Mutating a minibinder against a cyanobacterial DUF2470 protein

Target, a DUF2470 domain-containing protein from Cyanobacteriota: MADPLTPAISDRICKHMNDDHAEAIALYARALGQQPEATAATMLRIDAQGMDLEAQVNGDTVPLRIAFDHELADSEDAHQTLIALVKQARASLTSA

Starting binder, 63 residues: GLSEEEKQELIERLANRIYERVKKIFRPVIERLAEEIGDPDLVFLVSTRISGKIYEALEAALQ

Folding the sequences together gives this model.
């Protein structure tokens, strides 16, 4: 059974994302956080309503809050949501 | 027995160790598949699901 989004689960998800998927976090900051010049970002927390990022924008550290379009039910929903959001971010950064 | 905090720390350490070893096996295979099918996010999908399943299995085992 998938876990509820406790602080411990948030830390696990953030560690995985920061360690293995740093490019995805930068895409979230650029497309979803509306920081098109962001060169990197770190995921600080994820909860049922959204995620907190810190983006590197022109030498500054910019805190961002990205809201989800639904309340996350559990950690499996978080994984699926993060995967959907990277595809959304990539699509939105591709010019029409 | 272990406190809830001690269980949580153990789960996190073991999950990370196991994931890192499993990653060496699946990542080259999935990276090649991602290139072949043109899905740059396939590695993210597979690795995130594997990481989560390892954690869940350890939680279940350490009750």
């Amino acid at each position: 059974m998938a876990d509820p989004l406790t602080p411990a689960i948030s830390d696990r998800i953030c560690k995985h994302m920061n360690d293995d998927h740093a490019e995805a976090i930068a895409l979230y900051a650029r497309a979803l956080g509306q920081q098109p010049e962001a060169t990197a970002a770190t995921m600080l927390r994820i909860d049922a309503q959204g995620m907190d990022l810190e983006a590197q924008v022109n030498g500054d550290t910019v805190p961002l809050r990205i809201a989800f379009d639904h309340e996350l039910a559990d950690s499996e929903d978080a994984h699926q949501t993060l995967i959907a959001l990277v595809k959304q971010a990539r699509a939105s950064l591709t010019s029409a | 027995g272990l406190s809830e905090e001690e269980k949580q720390e153990l789960i996190e350490r073991l999950a990370n160790r196991i994931y890192e070893r499993v990653k060496k096996i699946f990542r080259p295979v999935i990276e090649r598949l991602a290139e072949e099918i043109g899905d740059p996010d396939l590695v993210f999908l597979v690795s995130t699901r594997i990481s989560g399943k390892i954690y869940e299995a350890l939680e279940a085992a350490l009750q």

The target's largely helical site has a hydrophobic patch (M17, A24, L82, I83, V86), histidines H16, H21 and H79, and charged residues including D3, R12, D20, E76, K87 and R90. The binder meets it mainly with helix 2, supported by helix 1. All structures and binding outcomes here are computed, and none is measured. Each design mutates the best binder so far, called the reference.

Design 1. Would the F44L variant outcompete the reference for the target? Prediction: Plausibly not; they look evenly matched. On helix 2, F44 rests against target H21 and the hydrophobic patch. The smaller leucine keeps most of this but misses target A24 and L82, at no apparent cost. The reference stays.

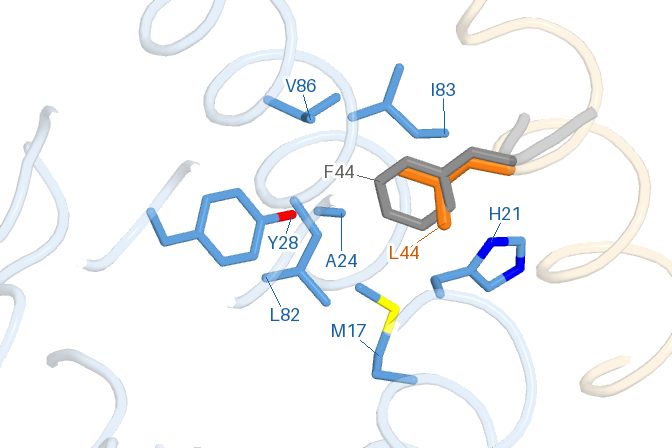
F44L beside target M17, H21, I83 and V86, with the old side chain gray, the new one orange and target residues blue. Only one of the repeated predictions is pictured each time, with dashes for its possible hydrogen bonds; some don't hold up in repeat predictions, and the text doesn't count them.

Design 2. Would the F44M variant be a stronger or a weaker candidate for binding? Prediction: Stronger, it seems. Methionine touches the same target residues as phenylalanine, so its flexible chain may simply fit the patch better than a rigid ring. F44M enters the reference.

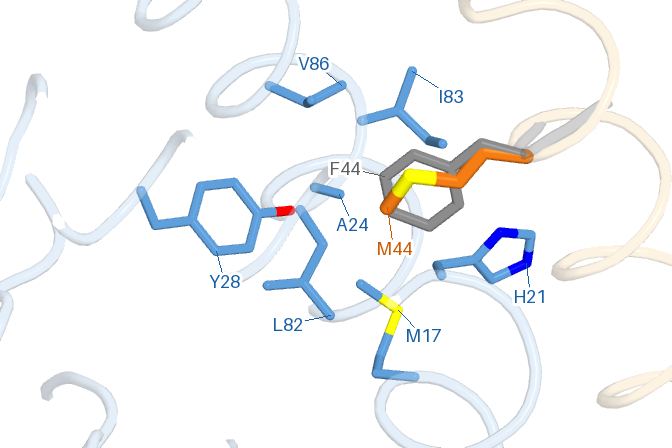
F44M among target M17, H21, A24, L82, I83 and V86.

Design 3. Is the binder worse after R49K? Prediction: No, it should bind about the same. Lysine preserves the salt bridge from helix 2 to target E76, suggesting that either positive side chain serves. Although binder M44 loses touch with target A24, no penalty shows. R49 stays.

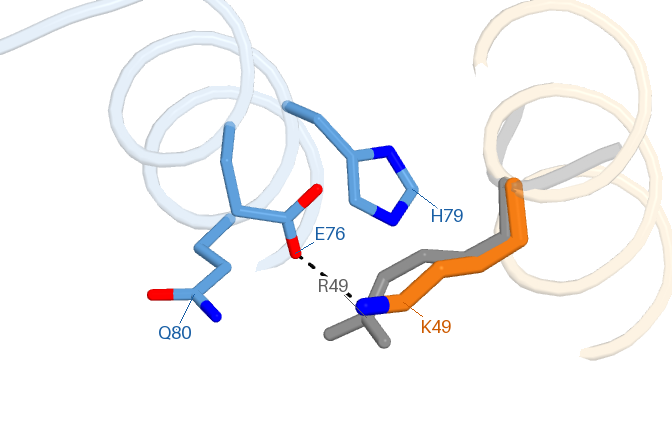
R49K near target E76, H79 and Q80.

Design 4. Do M44I and T48A together damage binding? Prediction: They do; modelled binding suffers greatly. In the reference, M44 sits in the hydrophobic patch and T48 meets target H79. The variant cannot be placed reliably, so its contacts are unknown. Branched isoleucine may fit poorly, or alanine may offer too little, but neither can be singled out. Both are dropped.

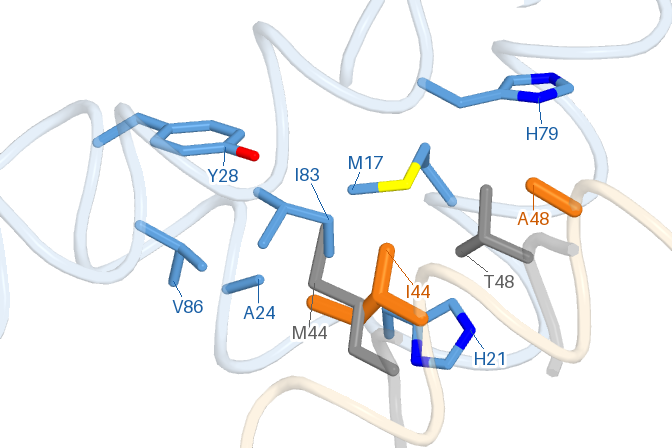
M44I and T48A with target M17, H21, H79 and I83.

Design 5. True or false: the E56W variant and the reference bind about equally? Prediction: True, about equally. E56, on helix 2, only grazes target residues 1–3 and S75, whereas tryptophan lies against target D3. Elsewhere, hydrogen bonds to target R12 appear while some packing against target D20 and R90 disappears, and these changes may cancel. The reference stays.

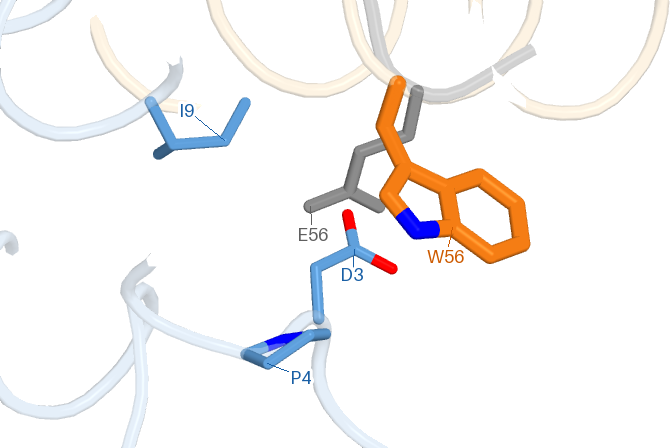
E56W near target D3, P4 and I9, with the old binder overlaid on the new pose.

Design 6. What would you expect from E12S with E56A? Prediction: Expect weaker binding, likely. E12, on helix 1, only brushes target A8, and E56 is similarly peripheral. Neither shorter replacement holds a lasting contact, and binder Y55 loses its packing against target I9. That loss may matter, but either mutation could be responsible. Neither is kept.

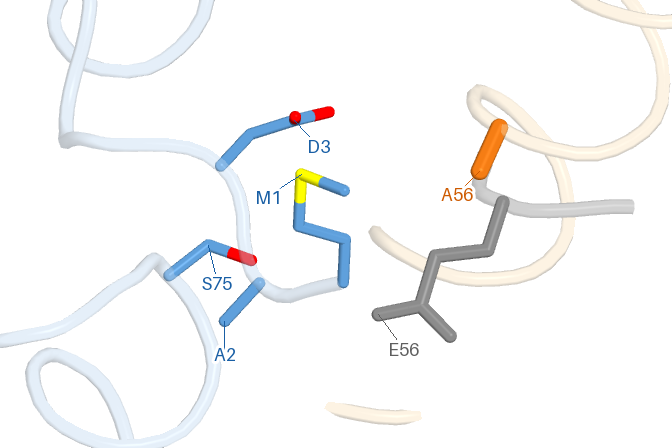
E56A near target M1, A2, D3 and S75.

Design 7. Would the Y55Q variant outcompete the reference? Prediction: No, plausibly it would lose. The tyrosine on helix 2 lies against target I9 and R12, while glutamine reaches only R12. A broad ring probably covers this partly nonpolar surface better than an amide does. Y55 stays.

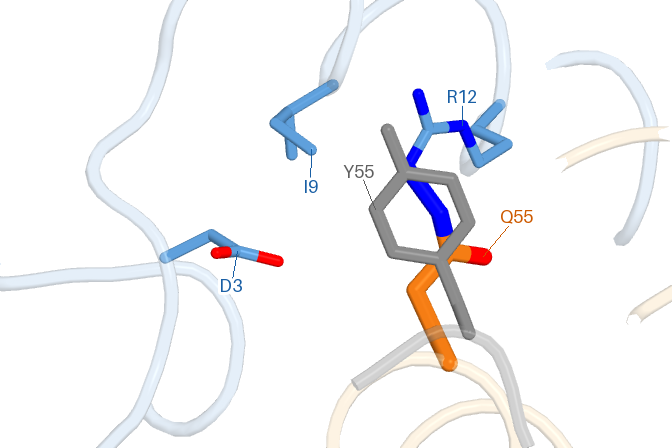
Y55Q beside target D3, I9 and R12.

Design 8. Would the E59D variant be a stronger or a weaker candidate? Prediction: Weaker, it seems. Either acid, late in helix 2, sits near the negative target D3. In the variant, binder E56 also comes close to target E76, so added repulsion is a possible cause. The reference is unchanged.

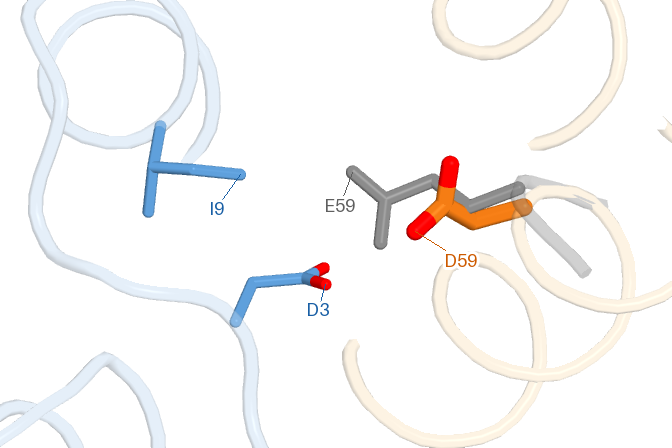
E59D near target D3 and I9.

Design 9. Is the binder worse after M44Q? Prediction: Yes, it is expected to bind worse. Glutamine is close to methionine in size, but its polar amide presumably suits the hydrophobic patch poorly. No dependable pose emerges to show what replaces methionine's contacts. M44 stays.

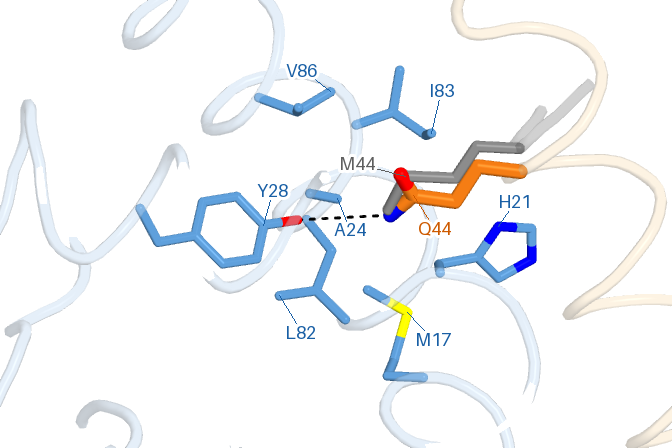
M44Q with target M17, H21, L82, I83 and V86.

Design 10. Does T48S damage binding? Prediction: It doesn't; modelled binding improves. Serine keeps threonine's contact with target H79 and hydrogen-bonds to target H16 through both side chain and backbone. Binder S47 also gains a bond to that histidine, and binder E59 a salt bridge to target R12, though some packing elsewhere is lost. Removing the methyl group may let helix 2 settle against the histidine. T48S is carried forward.

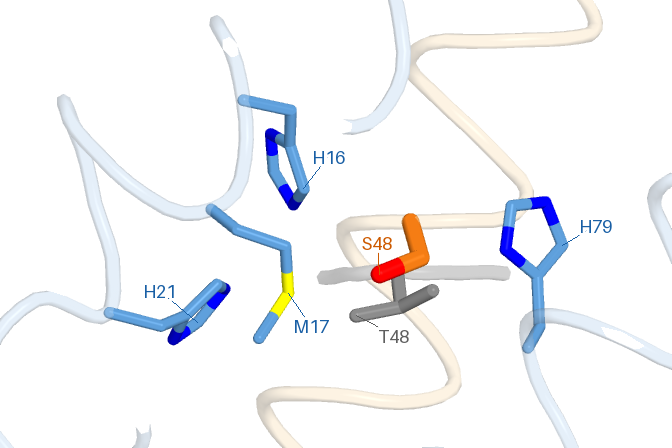
T48S among target H16, M17, H21 and H79.

Design 11. True or false: the I11T variant and the reference bind about equally? Prediction: False; the variant is expected to bind far worse. I11, on helix 1, hardly reaches target R12, and threonine makes no stable contact. The bridge from binder E59 to target R12 disappears, but contacts alone scarcely explain so large a drop. Isoleucine may support the binder's own fold. I11 stays.

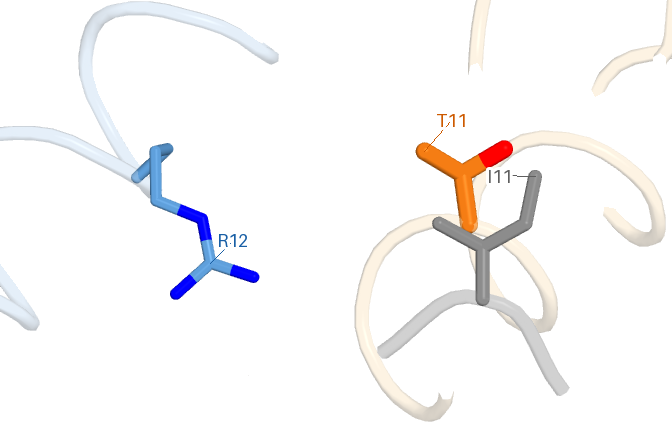
I11T near target R12.

Design 12. What would you expect from R27Y with E59D? Prediction: Expect stronger binding, probably. On helix 1, R27 only skims target D20, whereas tyrosine hydrogen-bonds to it. The shorter D59 gives up the bridge to target R12, but binder N16 now bonds to that arginine and touches target K15, and binder L45 reaches target H79. E59D alone loses on an earlier reference, which hints that tyrosine helps without proving it. Both enter the reference.

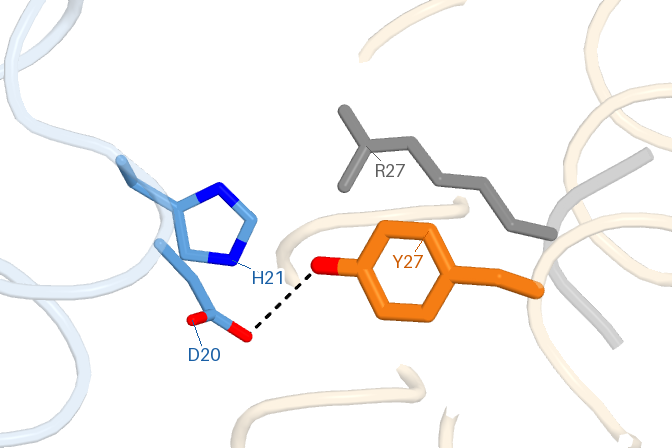
R27Y beside target D20 and H21.

Design 13. Would the N16M variant outcompete the reference? Prediction: No, plausibly it would lose by a wide margin. At this helix 1 position, methionine still touches target K15 but lacks asparagine's hydrogen bond to target R12. Binder S51 loses its backbone bond to the same arginine, and binder Y55 leaves target A8. This polar network appears important. N16 stays.

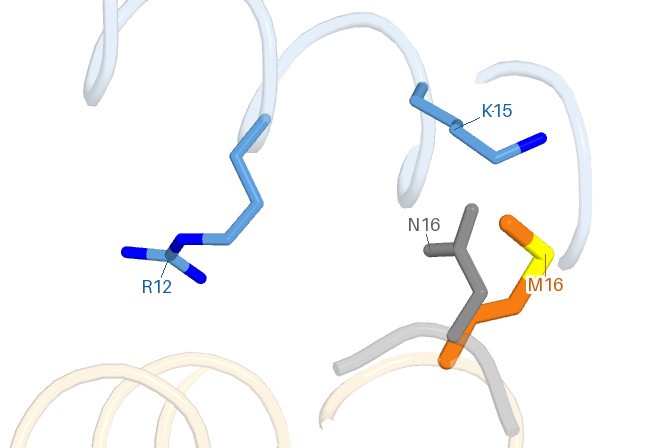
N16M beside target R12 and K15.

Design 14. Would the D41W variant be a stronger or a weaker candidate? Prediction: Much weaker, it seems. D41, early in helix 2, forms salt bridges with target K87 and R90. Tryptophan cannot, and the binder adopts a different pose, with the ring against target M17, H21, H79, L82 and I83. Both lost charge and added bulk may contribute. D41 stays.

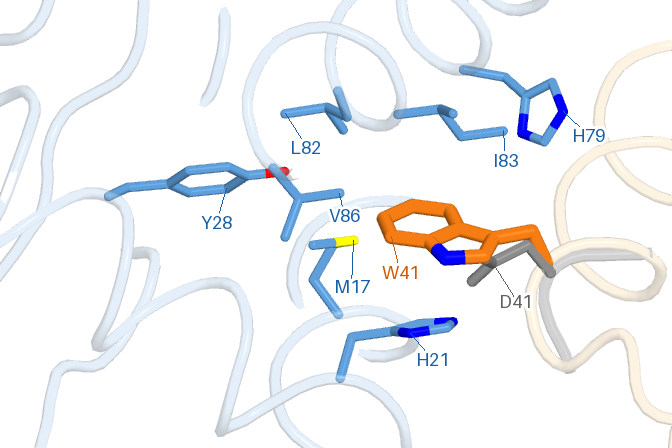
D41W among target M17, H21, H79, L82 and I83, with the old binder overlaid on the new pose.

Design 15. Is the binder worse after L45V? Prediction: Yes, it should bind far worse. From helix 2, leucine spans target H79 and I83, while valine reaches only I83. Binder N16, D41 and S51 also lose packing, although binder P40 gains some, suggesting that the shorter side chain changes how the binder sits. L45 stays.

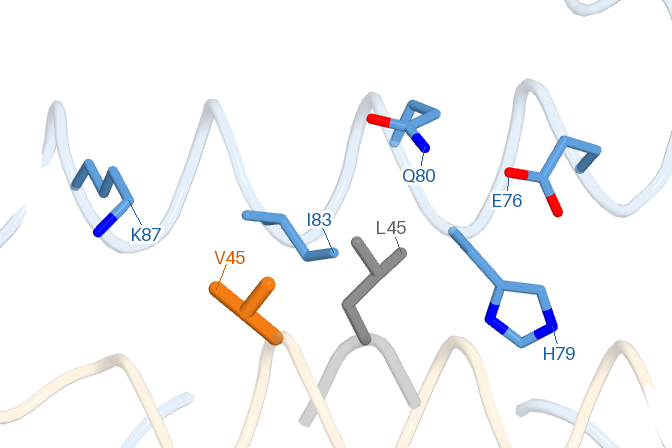
L45V beside target H79, Q80 and I83.

Design 16. Does E56I damage binding? Prediction: It doesn't; computed binding improves. In this reference, E56 rests against target D3 and I9, bringing two negative charges together. Isoleucine keeps both contacts without the charge, which probably relieves repulsion. Tryptophan brings no gain on an earlier reference, so shape or context may matter too. E56I is kept.

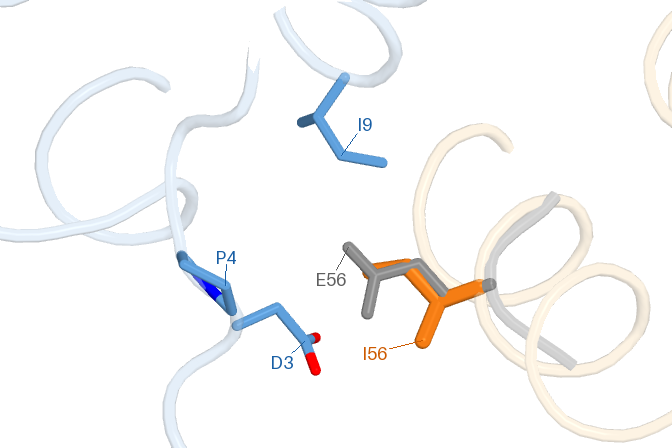
E56I beside target D3, P4 and I9.

The best design carries R27Y, F44M, T48S, E56I and E59D. It is predicted to bind far better than the starting binder, with a confidently modelled interface.

Final sequence: GLSEEEKQELIERLANRIYERVKKIFYPVIERLAEEIGDPDLVMLVSSRISGKIYIALDAALQ

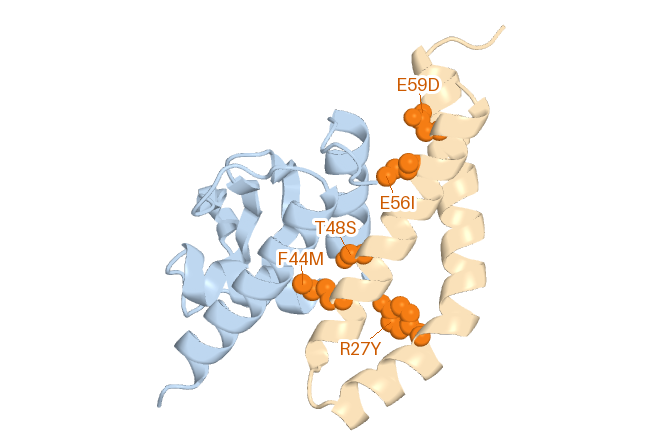
The final complex, with the target pale blue, the binder pale orange and side chains that differ from the start as orange spheres.

What does this target want from a binder? On helix 2, the predictions favor a flexible hydrophobic methionine at 44, a leucine at 45 spanning target H79 and I83, and a small serine at 48 bonding to target H16. They also favor an acid at 41 facing target K87 and R90, an aromatic ring at 55 against target I9 and R12, and an uncharged isoleucine at 56 beside target D3. Either arginine or lysine serves at 49. On helix 1, they favor asparagine at 16 for target R12, isoleucine at 11 despite its slight contact, and, in combination with D59, tyrosine at 27 for target D20.

The predictions argue against glutamine at binder position 44 or 55, valine at 45, threonine at 11, and hydrophobic replacements for the polar contacts at 16 and 41. They also disfavor the pairs M44I with T48A and E12S with E56A, as well as E59D on its own.